# Recognizing a polar loop: a nanobody and a DUF7848 domain

A site made largely of loops, rich in polar side chains and exposed backbone, poses a problem of compensation: groups that give up water on binding need new hydrogen-bond partners, and there are few greasy patches to help pay the cost. Here the site lies on a DUF7848 domain-containing protein from Streptomyces, and the binder is a nanobody. All structures and outcomes below are computed predictions, untested by experiment.

Target sequence: MGPRGGARRATYRFREYTIGLDRRPQAEPHSFTMQCADCGDHSAPHGSGEGGTEWAVAHLKAHPGHLAYREIITRPYRFEPGVWR

Starting nanobody: QVQLVESGGGLVQSGDSLRLSCTASGRTSSIDAMGWYRQAPGKRRELVADITRGGSIDYADSVKGRFTISRDNTKDTVYLQMNSLKPEDTAVYYCNAWIIRPAVHYWGKGTQVTVSS

Numbering is sequential along each chain, not by an antibody scheme. Every substitution is in the binder and is made on the current lead, the best design so far.

## CDR2 and its neighbouring loops

The starting design has no reliable pose, so its residues have no assignable contacts. Trial 1 changes aspartate 50 to arginine and serine 56 to arginine. The variant is predicted to bind more loosely, and its placement stays uncertain.

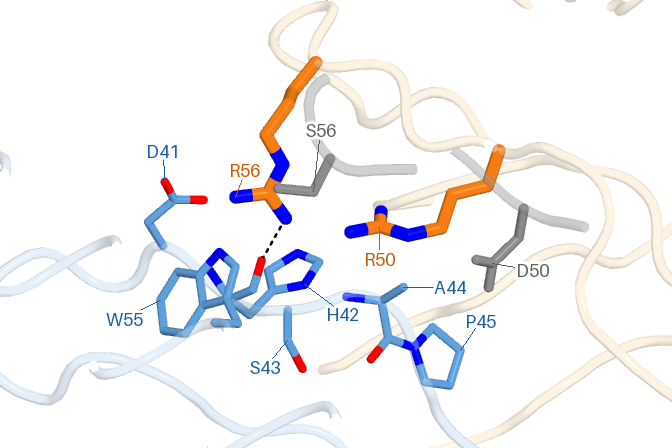
Arginines at 50 and 56 with target Asp41 to Pro45 and Trp55; old side chains are gray, new ones orange and target residues blue. Throughout, dashed lines are the polar contacts of just the one model drawn; the text counts only contacts that most of the models share.

Trial 2 takes aspartate 32 to leucine in CDR1 and isoleucine 100 to serine in CDR3. Predicted binding goes down, with no dependable structure to say why.

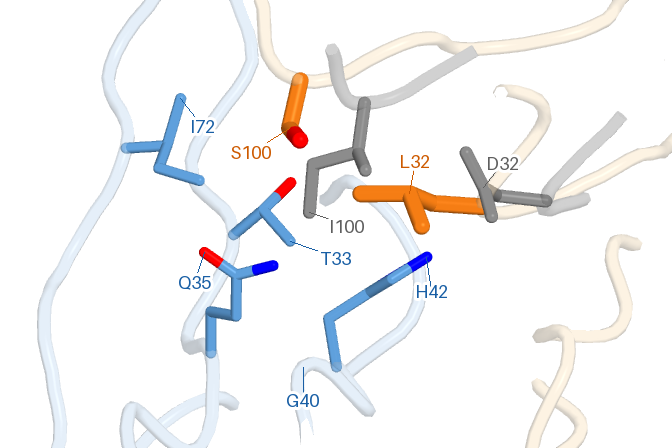
Leucine 32 and serine 100 with target Thr33, His42 and Ile72.

Trial 3 combines aspartate 32 to serine, serine 56 to arginine, aspartate 58 to isoleucine and arginine 101 to leucine. These make a poorer predicted binder, again without a settled pose.

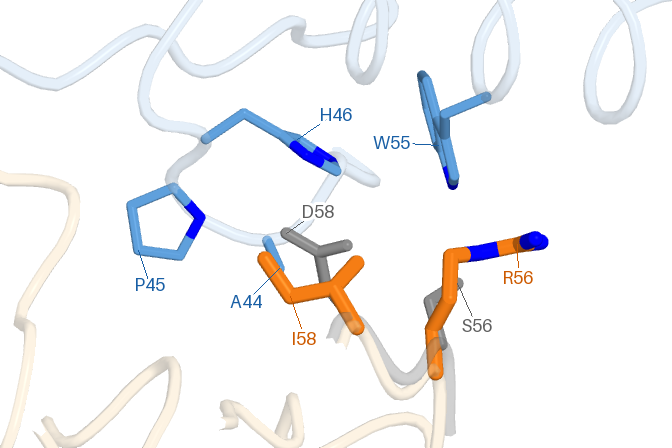
Arginine 56 and isoleucine 58 with target Pro45, His46 and Trp55.

Consider trial 4: aspartate 32 to glutamate, serine 56 to threonine, aspartate 58 to glutamate and isoleucine 100 to threonine. Computed affinity is lowered, and the interface remains undefined.

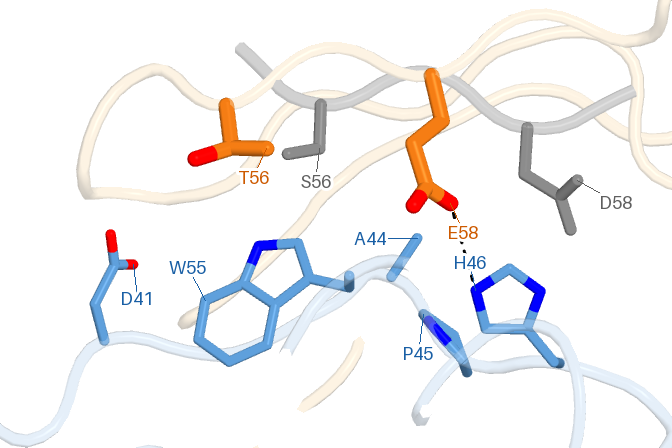
Threonine 56 and glutamate 58 with target Asp41, His46 and Trp55.

When trial 5 introduces serine 56 to proline and alanine 103 to aspartate, the modelled complex is weaker. No trustworthy contacts explain this, and the starting design remains the current lead.

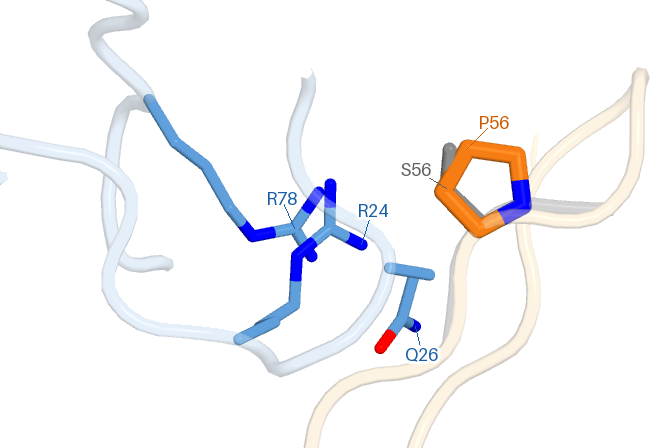
Serine 56 to proline with target Arg24, Gln26 and Arg78, the old binder overlaid on the new pose.

With trial 6, glycine 54 to tyrosine and serine 56 to asparagine, affinity is expected to increase. The variant becomes the current lead and has a defined pose. Its Tyr54 lies against the target's Gly40, Asp41 and His42. Its Asn56 rests on target Trp55 and hydrogen-bonds to that residue, Asp41 and the His42 backbone. A ring covering the loop and an amide that both donates and accepts hydrogen bonds plausibly work together, though their shares cannot be separated.

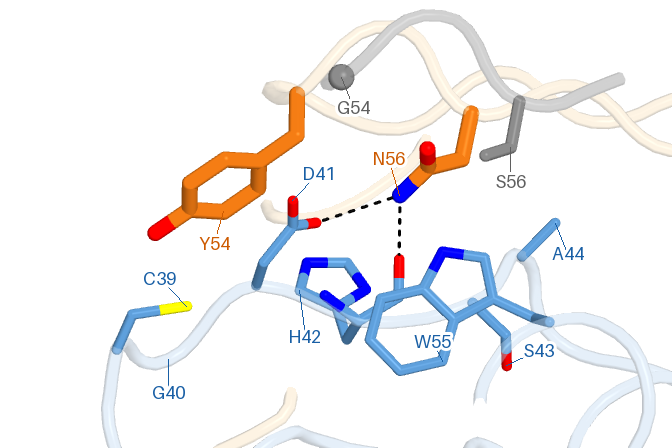
Tyrosine 54 and asparagine 56 with target Gly40, Asp41, His42 and Trp55.

Trial 7 changes aspartate 50 to methionine, at a contact with target Pro45, and asparagine 56 to isoleucine, at the centre of those hydrogen bonds. Looser binding is predicted. Met50 still meets the proline, but Ile56 only grazes the target, and binder Tyr54 loses target Gly40. The missing hydrogen bonds are a likely cause.

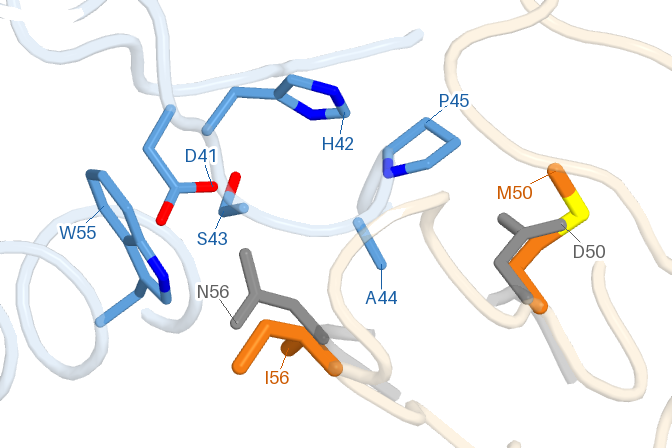
Methionine 50 and isoleucine 56 with target Asp41, His42, Pro45 and Trp55.

## The target's strands and His42

Trial 8 takes tryptophan 98 to tyrosine and histidine 105 to asparagine. The tryptophan hydrogen-bonds to target Thr33 and also contacts Pro45, Ile72 and Thr74; the histidine bonds to target Ser31 and touches Pro45. Predicted binding goes down sharply, and the pose becomes unreliable. Either replacement could have disturbed the grip on the strands.

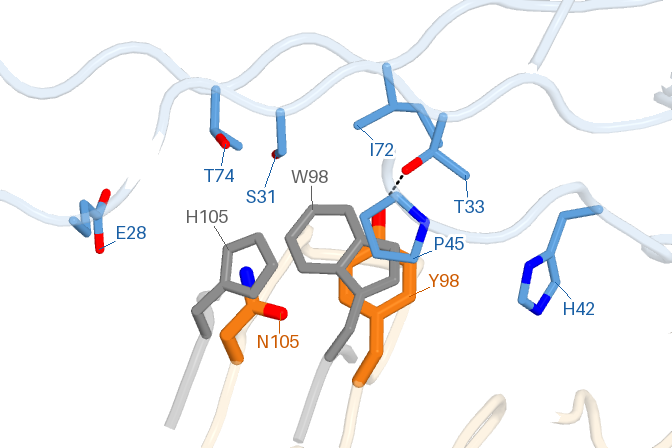
Tyrosine 98 and asparagine 105 with target Ser31, Thr33, Pro45 and Ile72.

Trial 9 pairs aspartate 32 to glycine with threonine 52 to serine. The aspartate brushes target His42, while the threonine sits against His42 and Ala44. The result is a much poorer predicted binder with no firm placement. Losing threonine's methyl group may spoil the fit, or glycine may loosen CDR1.

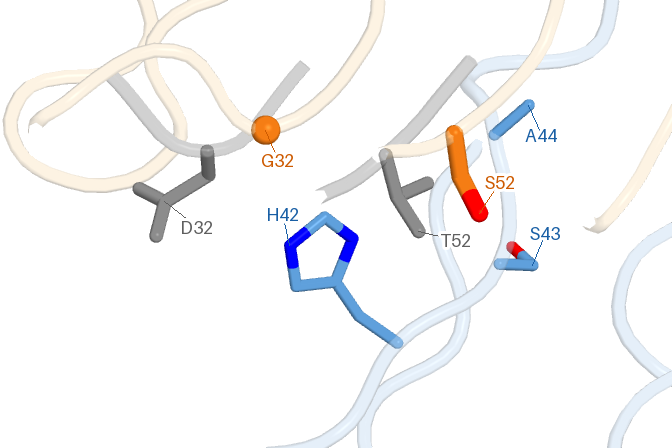
Glycine 32 and serine 52 with target His42, Ser43 and Ala44.

Consider trial 10, alanine 103 to tyrosine and histidine 105 to threonine. The alanine skims target Ile72 and Thr74, and the histidine bonds to target Ser31. Computed affinity is greatly lowered, and no clear pose survives. Tyrosine may crowd the strands, or threonine may fall short of the serine.

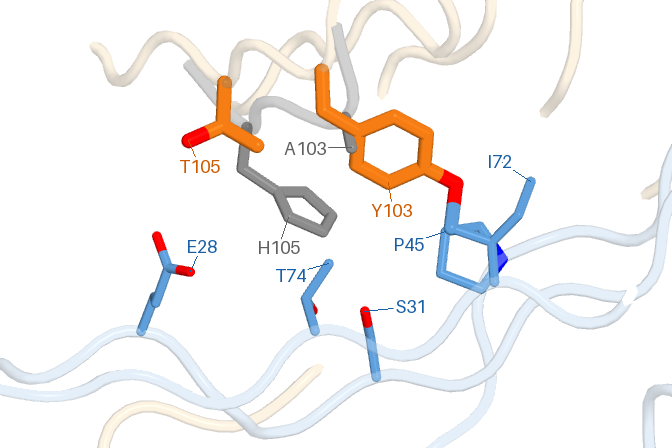
Tyrosine 103 and threonine 105 with target Ser31, Ile72 and Thr74.

## Around the target's Pro45 and His46

Trial 11 changes asparagine 56 to phenylalanine and aspartate 58 to leucine. The old residues hydrogen-bond to the target, the first around Asp41 and Trp55, the second at His46. The modelled complex is far weaker and its geometry uncertain. Neither new side chain can make those bonds, and both add bulk.

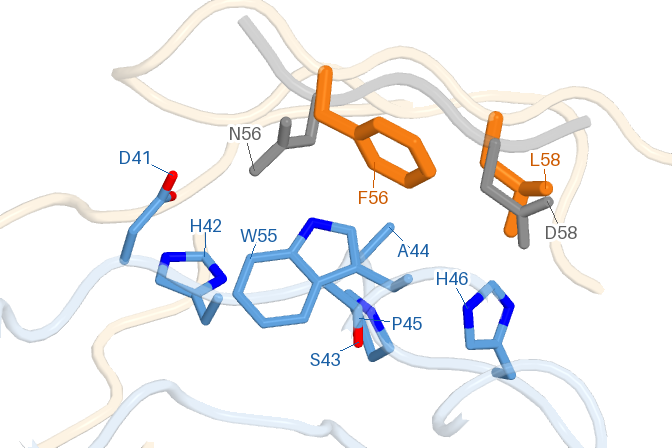
Phenylalanine 56 and leucine 58 with target Asp41, His46 and Trp55.

Trial 12 brings aspartate 32 to leucine, threonine 52 to arginine, aspartate 58 to histidine and isoleucine 100 to leucine. Together the old residues touch the target's His42, Ala44, His46 and Ile72. Affinity is expected to decrease steeply, and the pose is lost. Crowding by arginine is one possibility among several.

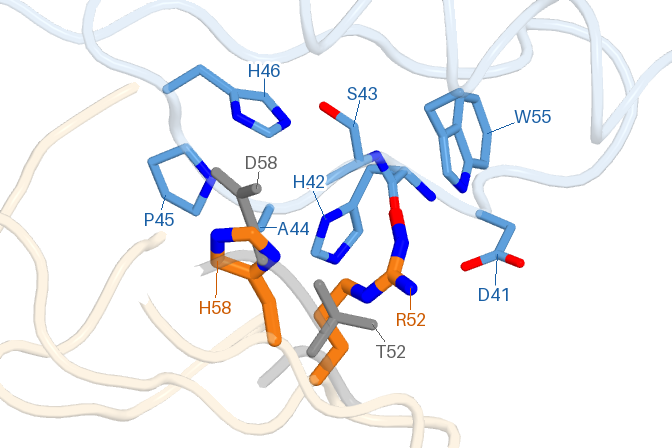
Arginine 52 and histidine 58 with target His42, Ala44 and His46.

Trial 13 takes aspartate 58 to alanine and tryptophan 98 to phenylalanine, where the old residues hydrogen-bond to target His46 and Thr33 respectively. The variant is predicted to bind more tightly and becomes the current lead. Both bonds disappear, but Ala58 still contacts target His46, and Phe98 keeps target Thr33 and Pro45. Binder His105 shifts its packing from target Pro45 to Thr74. The contacts do not explain the gain; compact nonpolar groups may simply cost less to bury here.

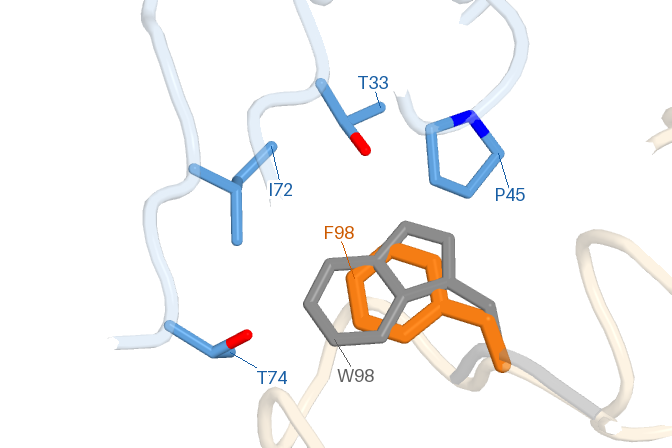
Tryptophan 98 to phenylalanine with target Thr33, Pro45, Ile72 and Thr74.

Trial 14 combines alanine 33 to phenylalanine, threonine 52 to glutamine, tyrosine 54 to asparagine and histidine 105 to leucine. In order, the old residues meet the target at Pro45, at His42 and Ala44, along Gly40 to His42, and at Ser31 and Thr74. Predicted binding drops sharply, leaving no credible pose. With so much altered, no single cause stands out.

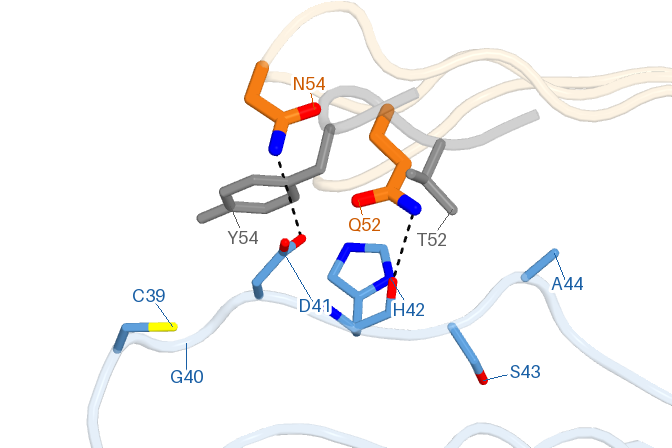
Glutamine 52 and asparagine 54 with target Gly40 to Ala44.

## Along the target's Asp41 loop

Trial 15 makes aspartate 32 to asparagine, aspartate 50 to asparagine, arginine 53 to lysine and arginine 101 to glutamine. The aspartates touch target His42, lightly, and Pro45; the arginines have no lasting contact. These substitutions make a better predicted binder, now the current lead. Binder Asn32 hydrogen-bonds to target His42, and Asn50 to the backbone of target Pro45, while positions 53 and 101 stay unengaged. Elsewhere, binder Leu47 reaches target His46, His105 bonds to target Thr74, and Tyr54 leaves target Gly40. The amides probably help: unlike a carboxylate, they can donate a hydrogen bond, for instance to a backbone carbonyl.

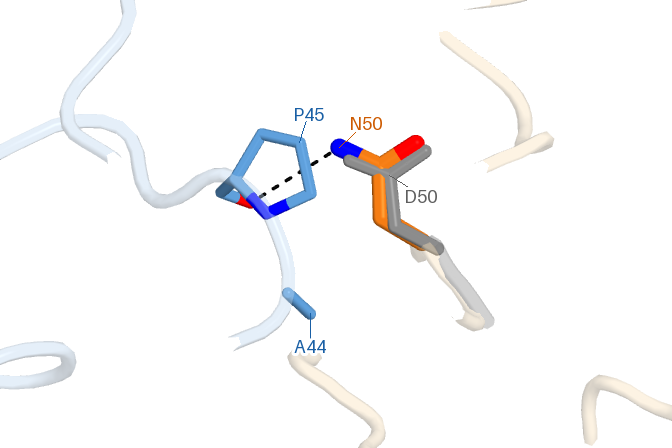
Aspartate 50 to asparagine with target Ala44 and Pro45.

Consider trial 16: asparagine 32 to glutamine, asparagine 56 to histidine, isoleucine 57 to asparagine and alanine 103 to valine. The old asparagines bond to the target's His42 and Asp41; the isoleucine grazes its Ala44, and the alanine its Ile72 and Thr74. Computed affinity is greatly lowered. Binder Gln32 keeps its bond, Asn57 stays peripheral and Val103 meets target Ile72. His56 bonds to target Asp41 and Trp55 but misses the His42 backbone. Binder Tyr54 also loses target His42, and His105 its bond to target Ser31 and packing on Thr74. Larger side chains may be nudging their neighbours out of register.

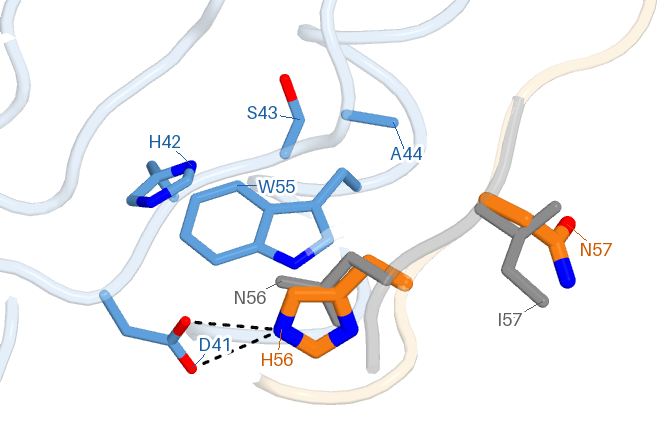
Histidine 56 and asparagine 57 with target Asp41, His42, Ala44 and Trp55.

Trial 17 changes asparagine 50 to aspartate, tyrosine 54 to glycine, asparagine 56 to serine and alanine 58 to asparagine. The old residues line the target from Asp41 to His46 and reach its Trp55. The modelled complex is weaker. Binder Asp50 loses the backbone bond, Gly54 makes no steady contact and Ser56 only glancing ones. Asn58 gains hydrogen bonds to target His46 and the Pro45 backbone, apparently too little to compensate.

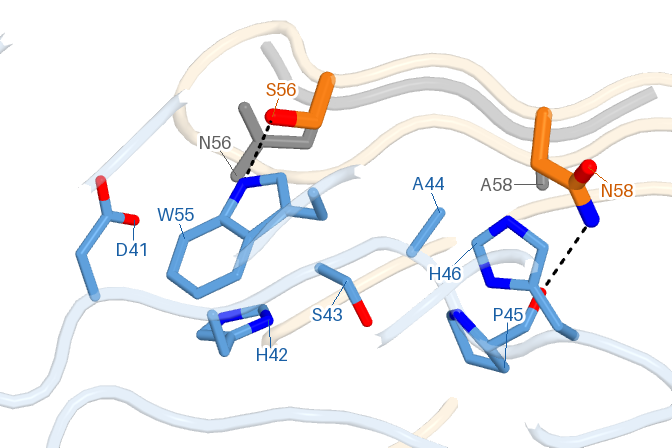
Serine 56 and asparagine 58 with target Asp41, Pro45, His46 and Trp55.

## The interface as a whole

The best design is that of trial 15, which also carries the substitutions of trials 6 and 13. It is predicted to bind far better than the start, with moderate confidence in the interface.

Final nanobody: QVQLVESGGGLVQSGDSLRLSCTASGRTSSINAMGWYRQAPGKRRELVANITKYGNIAYADSVKGRFTISRDNTKDTVYLQMNSLKPEDTAVYYCNAFIIQPAVHYWGKGTQVTVSS

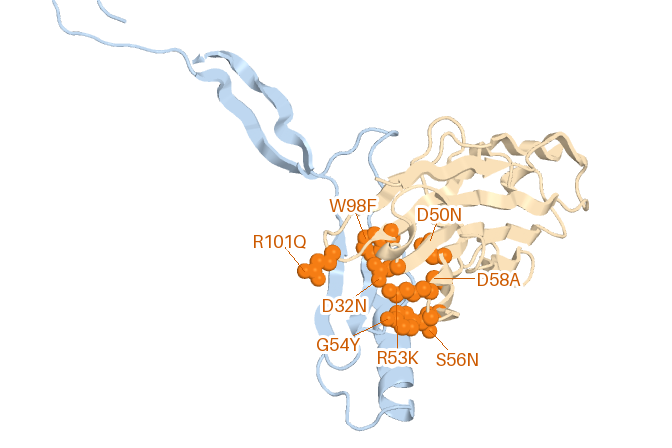
The final complex, target pale blue and binder pale orange, with side chains that differ from the start as orange spheres.

The predictions favor neutral amides facing the target's Asp41 to His46 loop: asparagine at binder position 56 for Asp41 and the His42 backbone, at 50 for the Pro45 backbone, and at 32 for His42. For packing, they favor tyrosine at 54, threonine at 52, alanine at 33 and 58, phenylalanine at 98 and isoleucine at 100. Histidine at 105 links the target's Ser31 and Thr74, while framework residues, including Tyr37 and Trp107, hold the target's Asp22 to Pro29 stretch.

Since substitutions always came in groups, these preferences are inferences. The predictions argue against nonpolar side chains at 56, bulk at 103, and replacing binder Thr52 or His105. They also caution against valuing every hydrogen bond alike: a design gives up those at 58 and 98 and still improves in the model.